User: The target is a DUF2536 family protein from Bacillaceae.

Target sequence: MLISSNTLKDKVEFFEANDLSTLEKQIAKKIDDNQAIMLEVHHVSHEVTIEPKTGKKVYSAVVHFKGVK

Starting antibody Fv, numbered sequentially along each chain: VH: QVQLQESGPGLVKPSETLSLTCSVSGASISDAGSIWIRQPAGKGLEWIGRFFVGVEPKYNPSLRSRVTMSVDTSKNQFSLKLTSVTAADTAVYYCARTSPEQPNTNRYPYWGQGTLVTVSS VL: DIQMTQSPATLSASVGDRVSITCRASQSVILSLAWYQQKPGKAPKLLIYKADNLQSGVPSRFSGSGSGSEFTLTISSLQPDDFAIYYCQQTLLLPTTFGQGTKVEIK

Structure prediction before any mutation:
């Protein structure tokens, strides 16, 4: 079974960026790509964490895409 | 050019079922999403549900227990039923449609003219 | 559900003015935000999608900006034809939801 052959089943996508604007653009592009294969956003979670060693902010999100068919 | 036209009774008695049909010309309903949206007088827009031919409909949770959408592909029409209506269901009802180039989106470039449905004794 | 709040409720301006309408979401909608214009007795007309993309056939004096939970519709030079009610819509999650509207009146 090809893993990618289940484009109409749920997908969970992980995103990470160094600033919020970059994160939003990454997610928006994936929303567009997945809508083209009949996947729609079901849930979004977002976190900002601090890298322990560097003190830099890391912006992350998990997006659950649900198959329309 | 794509055109959508709502039709159905303009007056419905309380507790009865509101039934509307949207006729689509200039495009196939199989190529895009079919949507119902309503607007009470002087108020904002409320999404009712979305239907793709061959796909389980999605409904607004606030109406889910009372709403059914259906399609007749041979007539190029889709329909709305809303059961157990009250005065709160009085509104202008619009059918709408997504772009066939990006059919799985929640933005609506095509709308019918709207039809007023009044719920009154 | 994601709640959408518009401000102001009513905006009075003169022909030629630059006007802006704000839409706030109860949680981030990323860039998934549309704007509609509605004139009395007519269906809404899609103006802007994905926050800042102009719908085909919409005059270039309309523009959108913002991301996350705050968005703005701007009309750079108000025309008499722009007298209408404007709605934002979050297009990220079902049920898709609309703001309560902003009425633009021309003085």
């Amino acid at each position: 079974m090809l893993i990618s052959s289940n484009t109409l089943k749920d997908k969970v996508e992980f995103f990470e960026a160094n600033d919020l604007s970059t994160l939003e653009k990454q997610i928006a592009k994936k929303i567009d790509d997945n809508q083209a294969i009949m996947l729609e956003v079901h849930h979004v979670s977002h976190e900002v964490t601090i890298e322990p060693k560097t003190g830099k902010k890391v912006y992350s999100a998990v997006v659950h895409f649900k198959g329309v068919k | 050019q794509v055109q959508l036209q709502e039709s159905g009774p303009g007056l419905v008695k309380p507790s009865e079922t509101l039934s509307l049909t949207c006729s689509v010309s200039g495009a196939s309903i199989s190529d895009a999403g079919s949507i119902w949206i309503r607007q009470p007088a002087g108020k904002g827009l409320e999404w009712i549900g979305r239907f793709f031919v061959g796909v389980e409909p999605k409904y607004n949770p606030s109406l889910r227990s009372r709403v059914t959408m259906s399609v007749d592909t041979s007539k190029n029409q889709f329909s709305l039923k809303l059961t157990s209506v009250t005065a709160a269901d009085t509104a202008v009802y619009y059918c709408a449609r997504t772009s066939p180039e990006q059919p799985n989106t929640n933005r609506y470039p095509y709308w019918g003219q709207g039809t007023l449905v009044t719920v009154s004794s | 559900d994601i709640q959408m709040t518009q401000s102001p409720a009513t905006l009075s301006a003169s022909v030629g003015d630059r006007v802006s309408i704000t839409c706030r979401a109860s949680q981030s909608v990323i860039l998934s935000l549309a704007w509609y214009q509605q004139k009395p007795g007519k269906a809404p007309k899609l103006l802007i999608y994905k926050a800042d993309n102009l719908q085909s056939g919409v005059p270039s004096r309309f523009s959108g900006s913002g991301s996350g939970s705050e968005f703005t519709l701007t009309i750079s030079s108000l025309q008499p034809d722009d007298f209408a009610i404007y709605y934002c819509q979050q297009t990220l999650l079902l049920p898709t939801t609309f703001g309560q509207g902003t009425k633009v009146e021309i003085k």

Advisor: All structures and binding effects here are predicted, not measured.

User: The first round is L:S28V, in light-chain CDR1, where serine only grazes the target's E24. What happens?

Advisor: The modelled interface improves greatly, and this becomes the running best. Valine packs against E24, while L:I30 gains a backbone hydrogen bond to E24 and contacts with target residues A28 and I31. L:L31 leaves A28, and L:S67 loses its bond to E24. The branched side chain probably reseats the loop against this helix.

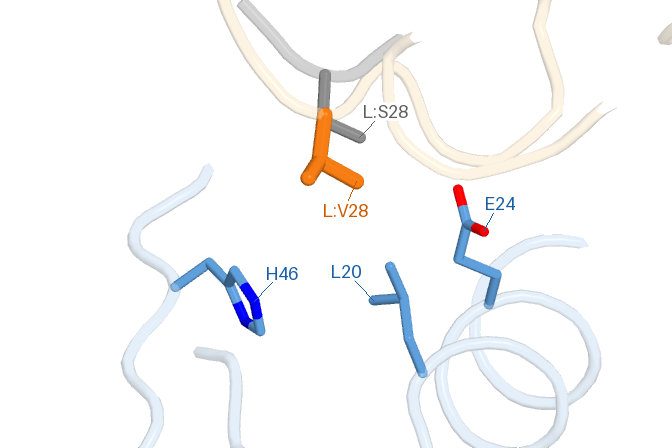
L:S28V beside L20, E24 and H46, with the old side chain gray, the new one orange and target residues blue. The close-ups each come from a single predicted structure, whose polar contacts are dashed; a bond that most other predictions lack is treated as absent in the text.

User: With unprefixed residues meaning the target's, L:K50 forms a salt bridge with D32, and L:L92 rests on V41. What about L:K50L with L:L92V?

Advisor: The modelled interface deteriorates sharply, leaving no reliable pose. Leucine cannot pair with D32, and the shorter valine may fall short of V41. Either could be responsible.

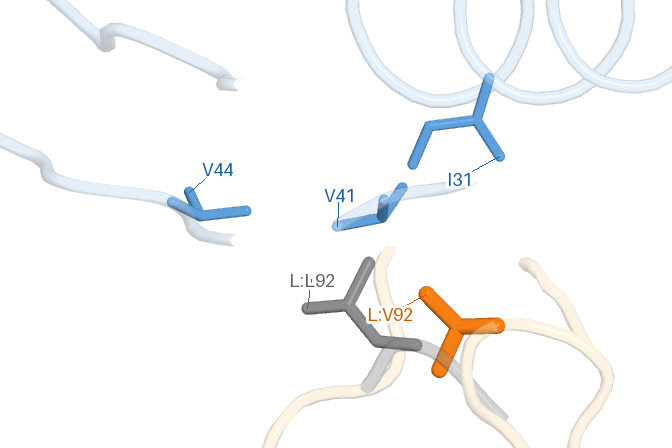
L:L92V with I31, V41 and V44.

User: Next come H:N104R, L:L31V and L:L93K. H:N104 hydrogen-bonds to Q35 and the L39 backbone and packs on Q35 and M38. L:L31 touches E24 and bonds to it through its backbone, while L:L93 lies against V41 and H42.

Advisor: There is a large deterioration, and the complex cannot be modelled with confidence. Two positive charges near partly nonpolar surfaces may be costly, but no mutation is isolated.

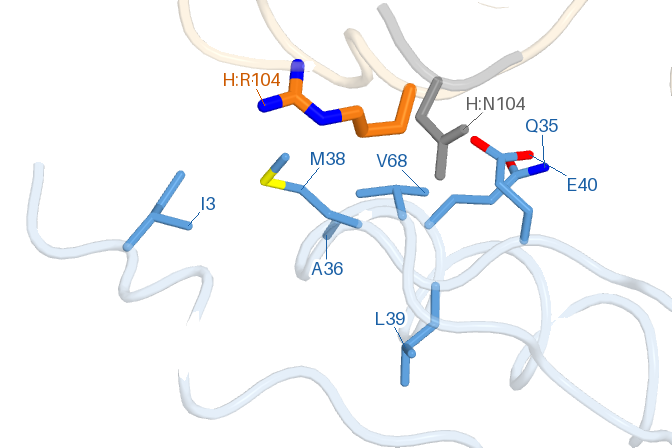
H:N104R with Q35, M38, L39, E40 and V68.

User: What does L:L31N do alone, replacing that leucine against E24?

Advisor: It makes the modelled interface deteriorate. Asparagine merely brushes A28, and L:I30 loses both its backbone bond to E24 and its contact with I31. Leucine's nonpolar bulk seems to help hold the loop on the helix.

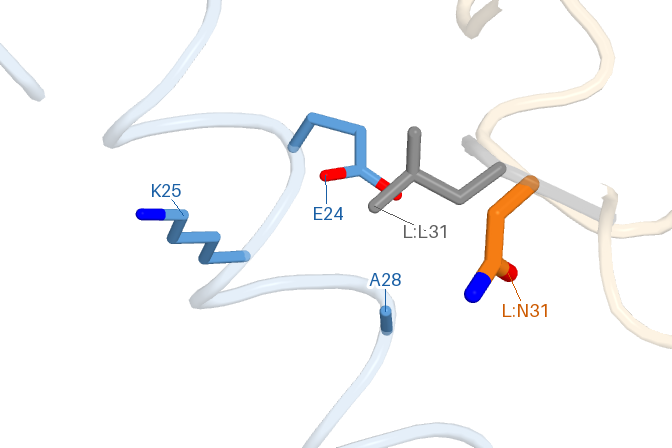
L:L31N with E24, K25 and A28.

User: Consider H:N104S, H:Y108V and L:V29I. The asparagine engages Q35, M38 and L39, the tyrosine has no lasting target contact, and the valine skims E24.

Advisor: Together they cause the modelled interface to deteriorate. Serine still bonds to the Q35 and L39 backbones and touches M38, but packing on Q35 goes. Neither H:V108 nor L:I29 holds a contact. H:Q102 gains bonds to D32 and H:F52 meets M38, so the contacts do not readily explain the decline.

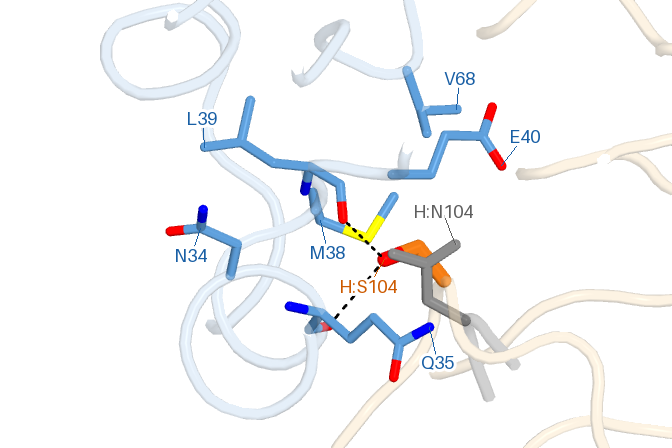
H:N104S with Q35, M38, L39 and E40.

User: How does H:N104F fare, putting a ring where asparagine bonds to Q35 and L39?

Advisor: The modelled interface is essentially unchanged, so the running best still carries only L:S28V. Phenylalanine gives up the hydrogen bonds and settles against M38 and V68. Nonpolar packing apparently makes up for them.

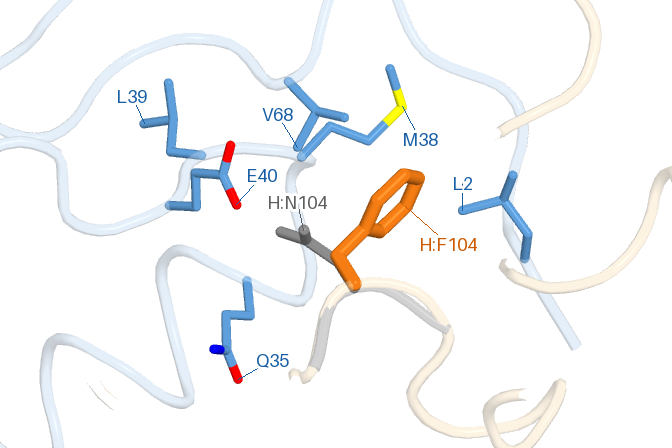
H:N104F with Q35, M38, L39 and V68.

User: Now take L:I30Y with L:L93I. L:I30 contacts E24, I27, A28 and I31, with a backbone bond to E24, and L:L93 contacts V41 and H42.

Advisor: This pair improves the modelled interface, and both mutations join the running best. Tyrosine keeps E24 and I27, trading the other contacts for packing on V44 and H46 and a hydrogen bond to H46. L:I93 keeps leucine's partners. Bridging the target's helix and strand is a plausible source of the gain, though the two mutations are not separated.

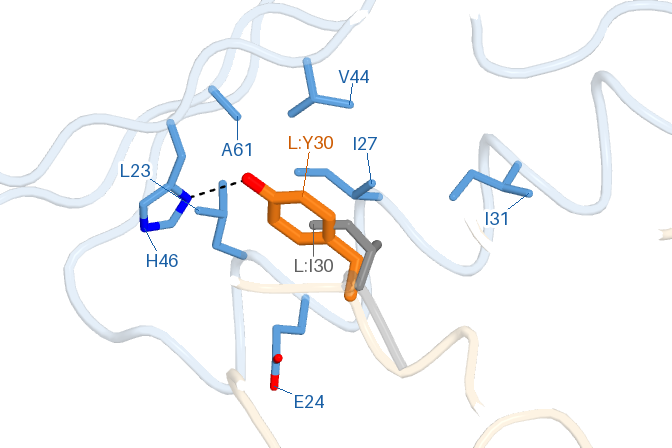
L:I30Y with E24, I27, I31, V44 and H46.

User: What follows from L:Y30S and L:I93T, given that tyrosine spans E24, I27, V44 and H46 and isoleucine covers V41 and H42?

Advisor: The modelled interface deteriorates severely, and no dependable pose emerges. Both side chains become smaller and more polar, which probably strips packing from two neighboring patches at once.

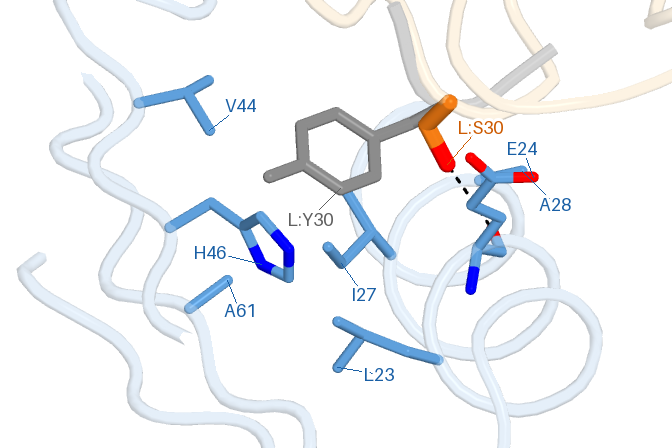
L:Y30S with E24, I27, V44 and H46.

User: Suppose L:Y30V replaces that bridging tyrosine while H:N104F replaces the asparagine at Q35, M38 and L39.

Advisor: Then the modelled interface deteriorates. Valine takes up the earlier isoleucine's helix contacts but misses V44 and H46, and L:V28 shifts from H46 back to E24. Phenylalanine again lies on M38 and V68. Since H:N104F was neutral earlier, losing the tyrosine's reach is the likelier cause.

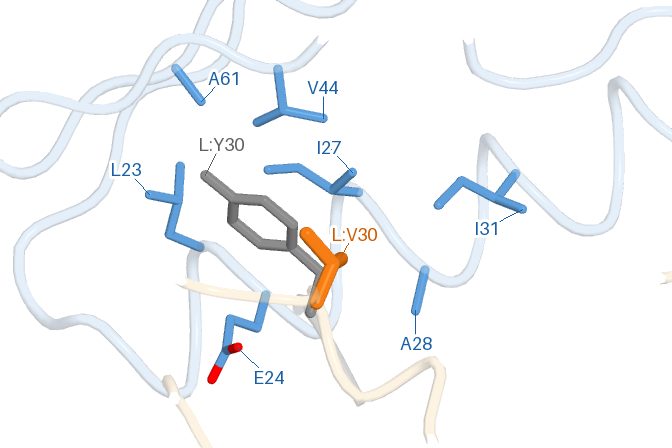
L:Y30V with E24, I27, A28, I31 and V44.

User: And H:K58F with L:Y30D? The lysine hardly meets E40, while the tyrosine sits among E24, I27, V44 and H46.

Advisor: A steep deterioration follows, with no trustworthy model of the complex. Aspartate would put a negative charge near E24 and the nonpolar I27 and V44, a likely mismatch. Removing a positive charge near E40 may also contribute.

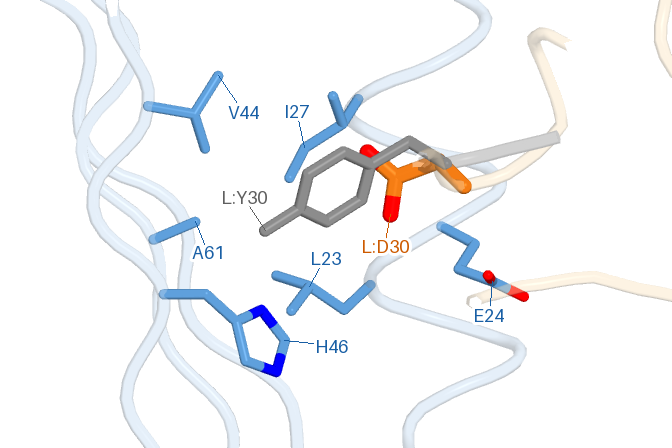
L:Y30D laid onto the earlier design's pose, with E24, I27, V44 and H46.

User: This round combines H:V55Q, H:N104Y and L:L92Y. The valine touches V68 and K69, the asparagine Q35, M38 and L39, and the leucine V41.

Advisor: The modelled interface deteriorates greatly, and the antibody's placement is uncertain. All three side chains grow, so crowding is possible. However, phenylalanine was tolerated at H:104, so bulk there is an unconvincing explanation by itself.

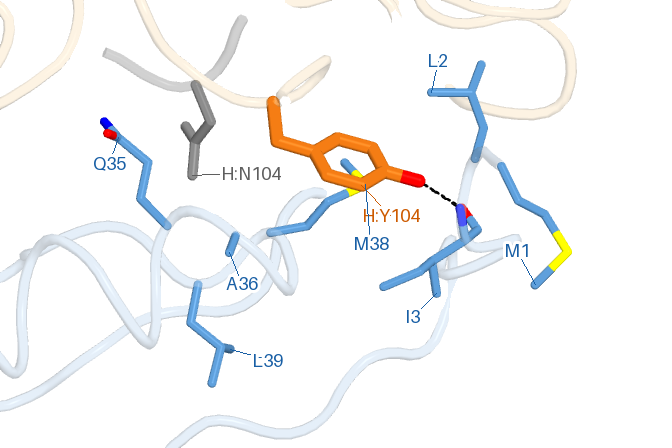
H:N104Y with Q35, A36, M38 and L39.

User: What about H:R50L, H:T105S and L:Y30W? Arginine forms a salt bridge with E40, threonine grazes Q35, and tyrosine packs between helix and strand, bonding to H46.

Advisor: No credible pose is found, and the modelled interface deteriorates heavily. Leucine cannot make the salt bridge, and tryptophan is wider than tyrosine and lacks its hydroxyl. Either might matter, so this does not show that tryptophan alone is unsuitable.

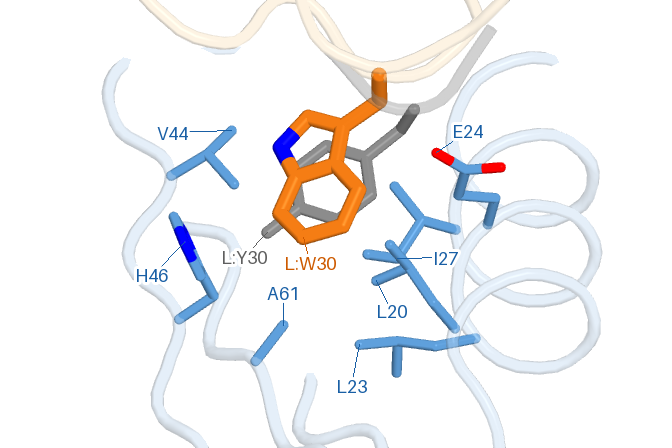
L:Y30W with E24, I27, V44 and H46.

User: Does H:N104L alone change anything, given asparagine's bonds to Q35 and L39?

Advisor: The modelled interface holds about level, and the mutation is not kept. Leucine packs on M38 and V68, while H:F52 loses touch with V68. As with phenylalanine, nonpolar contact seems to substitute roughly evenly for hydrogen bonding.

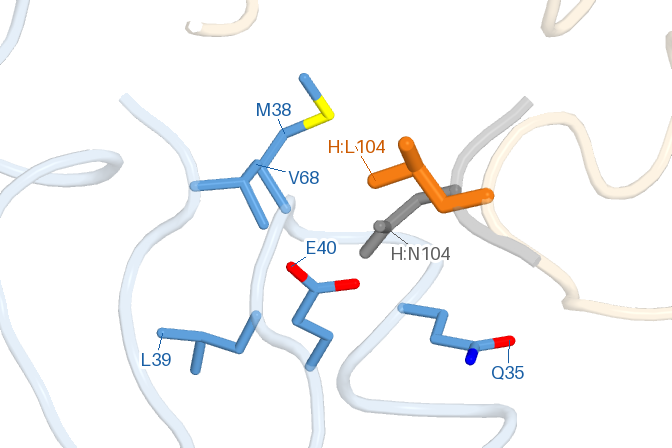
H:N104L with Q35, M38, L39 and V68.

User: What if H:N104L, replacing the same bonded asparagine, comes with H:P103R and H:N106L? Neither H:P103 nor H:N106 has a steady target contact.

Advisor: The modelled interface improves, and all three enter the running best. H:L104 now packs against Q35, M38, L39, E40 and V68. H:R103 just brushes M38, and H:L106 makes no lasting contact. Because H:N104L alone was neutral, the gain appears to need one or both neighbors. Removing proline may let heavy-chain CDR3 seat the leucine more fully.

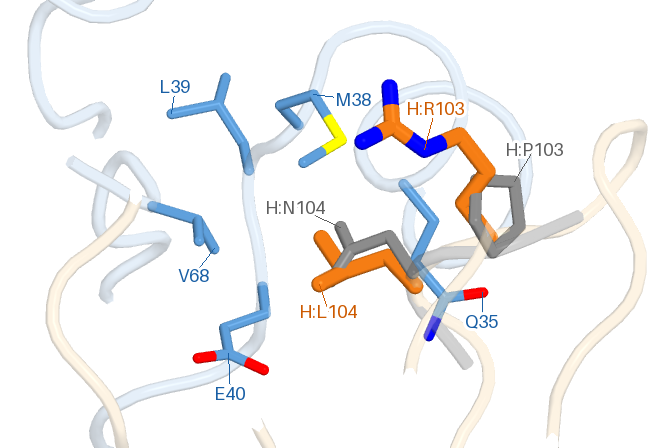
H:N104L and H:P103R with Q35, M38, L39, E40 and V68.

User: Next is H:V55Q with H:L104H. Valine lies on V68 and K69, and leucine fills the patch around M38.

Advisor: With these, the modelled interface deteriorates. Glutamine retains both of valine's partners, but histidine keeps only M38. That suggests the more polar ring fits this patch poorly, although a cost from glutamine cannot be excluded.

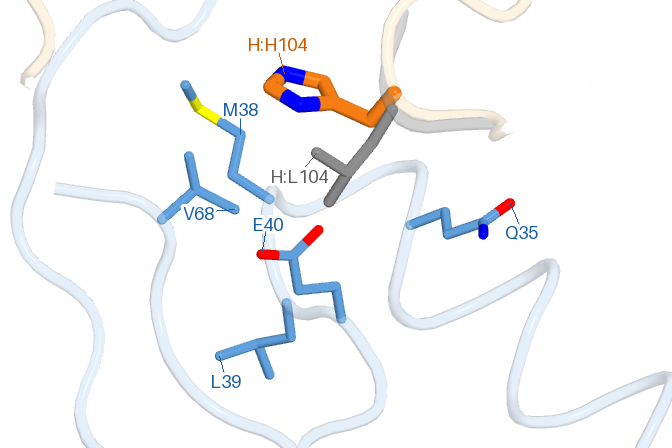
H:L104H with Q35, M38, L39, E40 and V68.

User: How about H:F52A and L:V28Y, where phenylalanine touches V68 and valine touches H46?

Advisor: The result is a deterioration of the modelled interface. Alanine loses V68, while tyrosine keeps H46 and adds L20. H:V55 lets go of K69, H:E56 packs there, H:Q102 meets Q35, and H:R107 forms a salt bridge with D32. Removing the phenylalanine ring may loosen the heavy chain's fit, but tyrosine could share the blame.

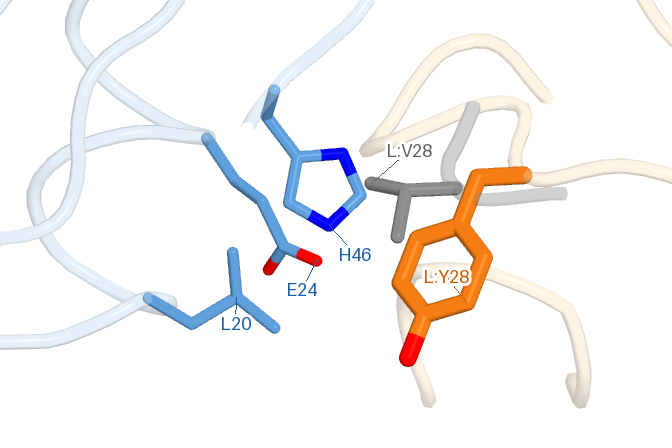
L:V28Y with L20, E24 and H46.

User: Take H:F52L, H:L104S and L:V28S. The old residues contact V68, the patch around M38, and H46, respectively.

Advisor: The modelled interface deteriorates here. H:L52 and L:S28 have no steady contacts, and H:V55 loses K69. H:S104 touches M38 and bonds to the Q35 and L39 backbones, while H:Q102 packs on D32 and Q35 and H:R103 gains a backbone bond with Q35. These additions apparently cannot offset the lost packing. Reverting L:28 probably contributes, given the first round.

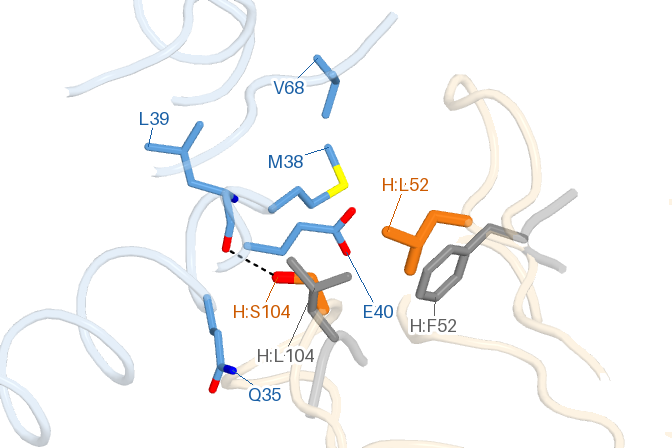
H:L104S and H:F52L with Q35, M38, L39, E40 and V68.

User: Which design is best overall, and what does this target want?

Advisor: It carries L:S28V, L:I30Y, L:L93I, H:P103R, H:N104L and H:N106L. Its modelled interface is confidently placed and greatly improved over the start.

Final sequence: VH: QVQLQESGPGLVKPSETLSLTCSVSGASISDAGSIWIRQPAGKGLEWIGRFFVGVEPKYNPSLRSRVTMSVDTSKNQFSLKLTSVTAADTAVYYCARTSPEQRLTLRYPYWGQGTLVTVSS VL: DIQMTQSPATLSASVGDRVSITCRASQVVYLSLAWYQQKPGKAPKLLIYKADNLQSGVPSRFSGSGSGSEFTLTISSLQPDDFAIYYCQQTLILPTTFGQGTKVEIK

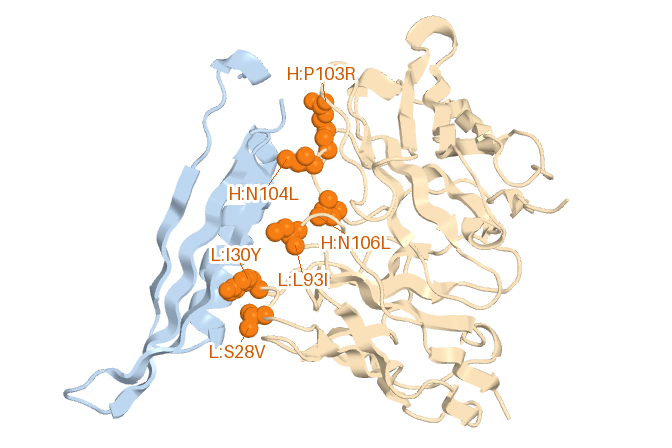
The whole final complex, with the target pale blue, the binder pale orange and side chains that differ from the start as orange spheres.

The predictions favor a light-chain CDR1 that packs across helix and strand: valine at L:28 against H46, tyrosine at L:30 reaching from E24 and I27 to V44 and H46, and leucine at L:31 against E24. Nonpolar L:L92 and L:I93 cover V41, with the isoleucine also meeting H42.

On the heavy chain, they favor leucine at H:104 around M38, provided it comes with the altered neighboring loop, and H:F52 and H:V55 against V68. They also support keeping the salt bridges from H:R50 to E40 and L:K50 to D32, although neither is removed on its own.

They disfavor small polar residues at L:28 and L:31 and, on evidence from combined mutations, small or acidic residues at L:30, polar ones at L:93, smaller ones at H:52, and polar replacements for H:L104.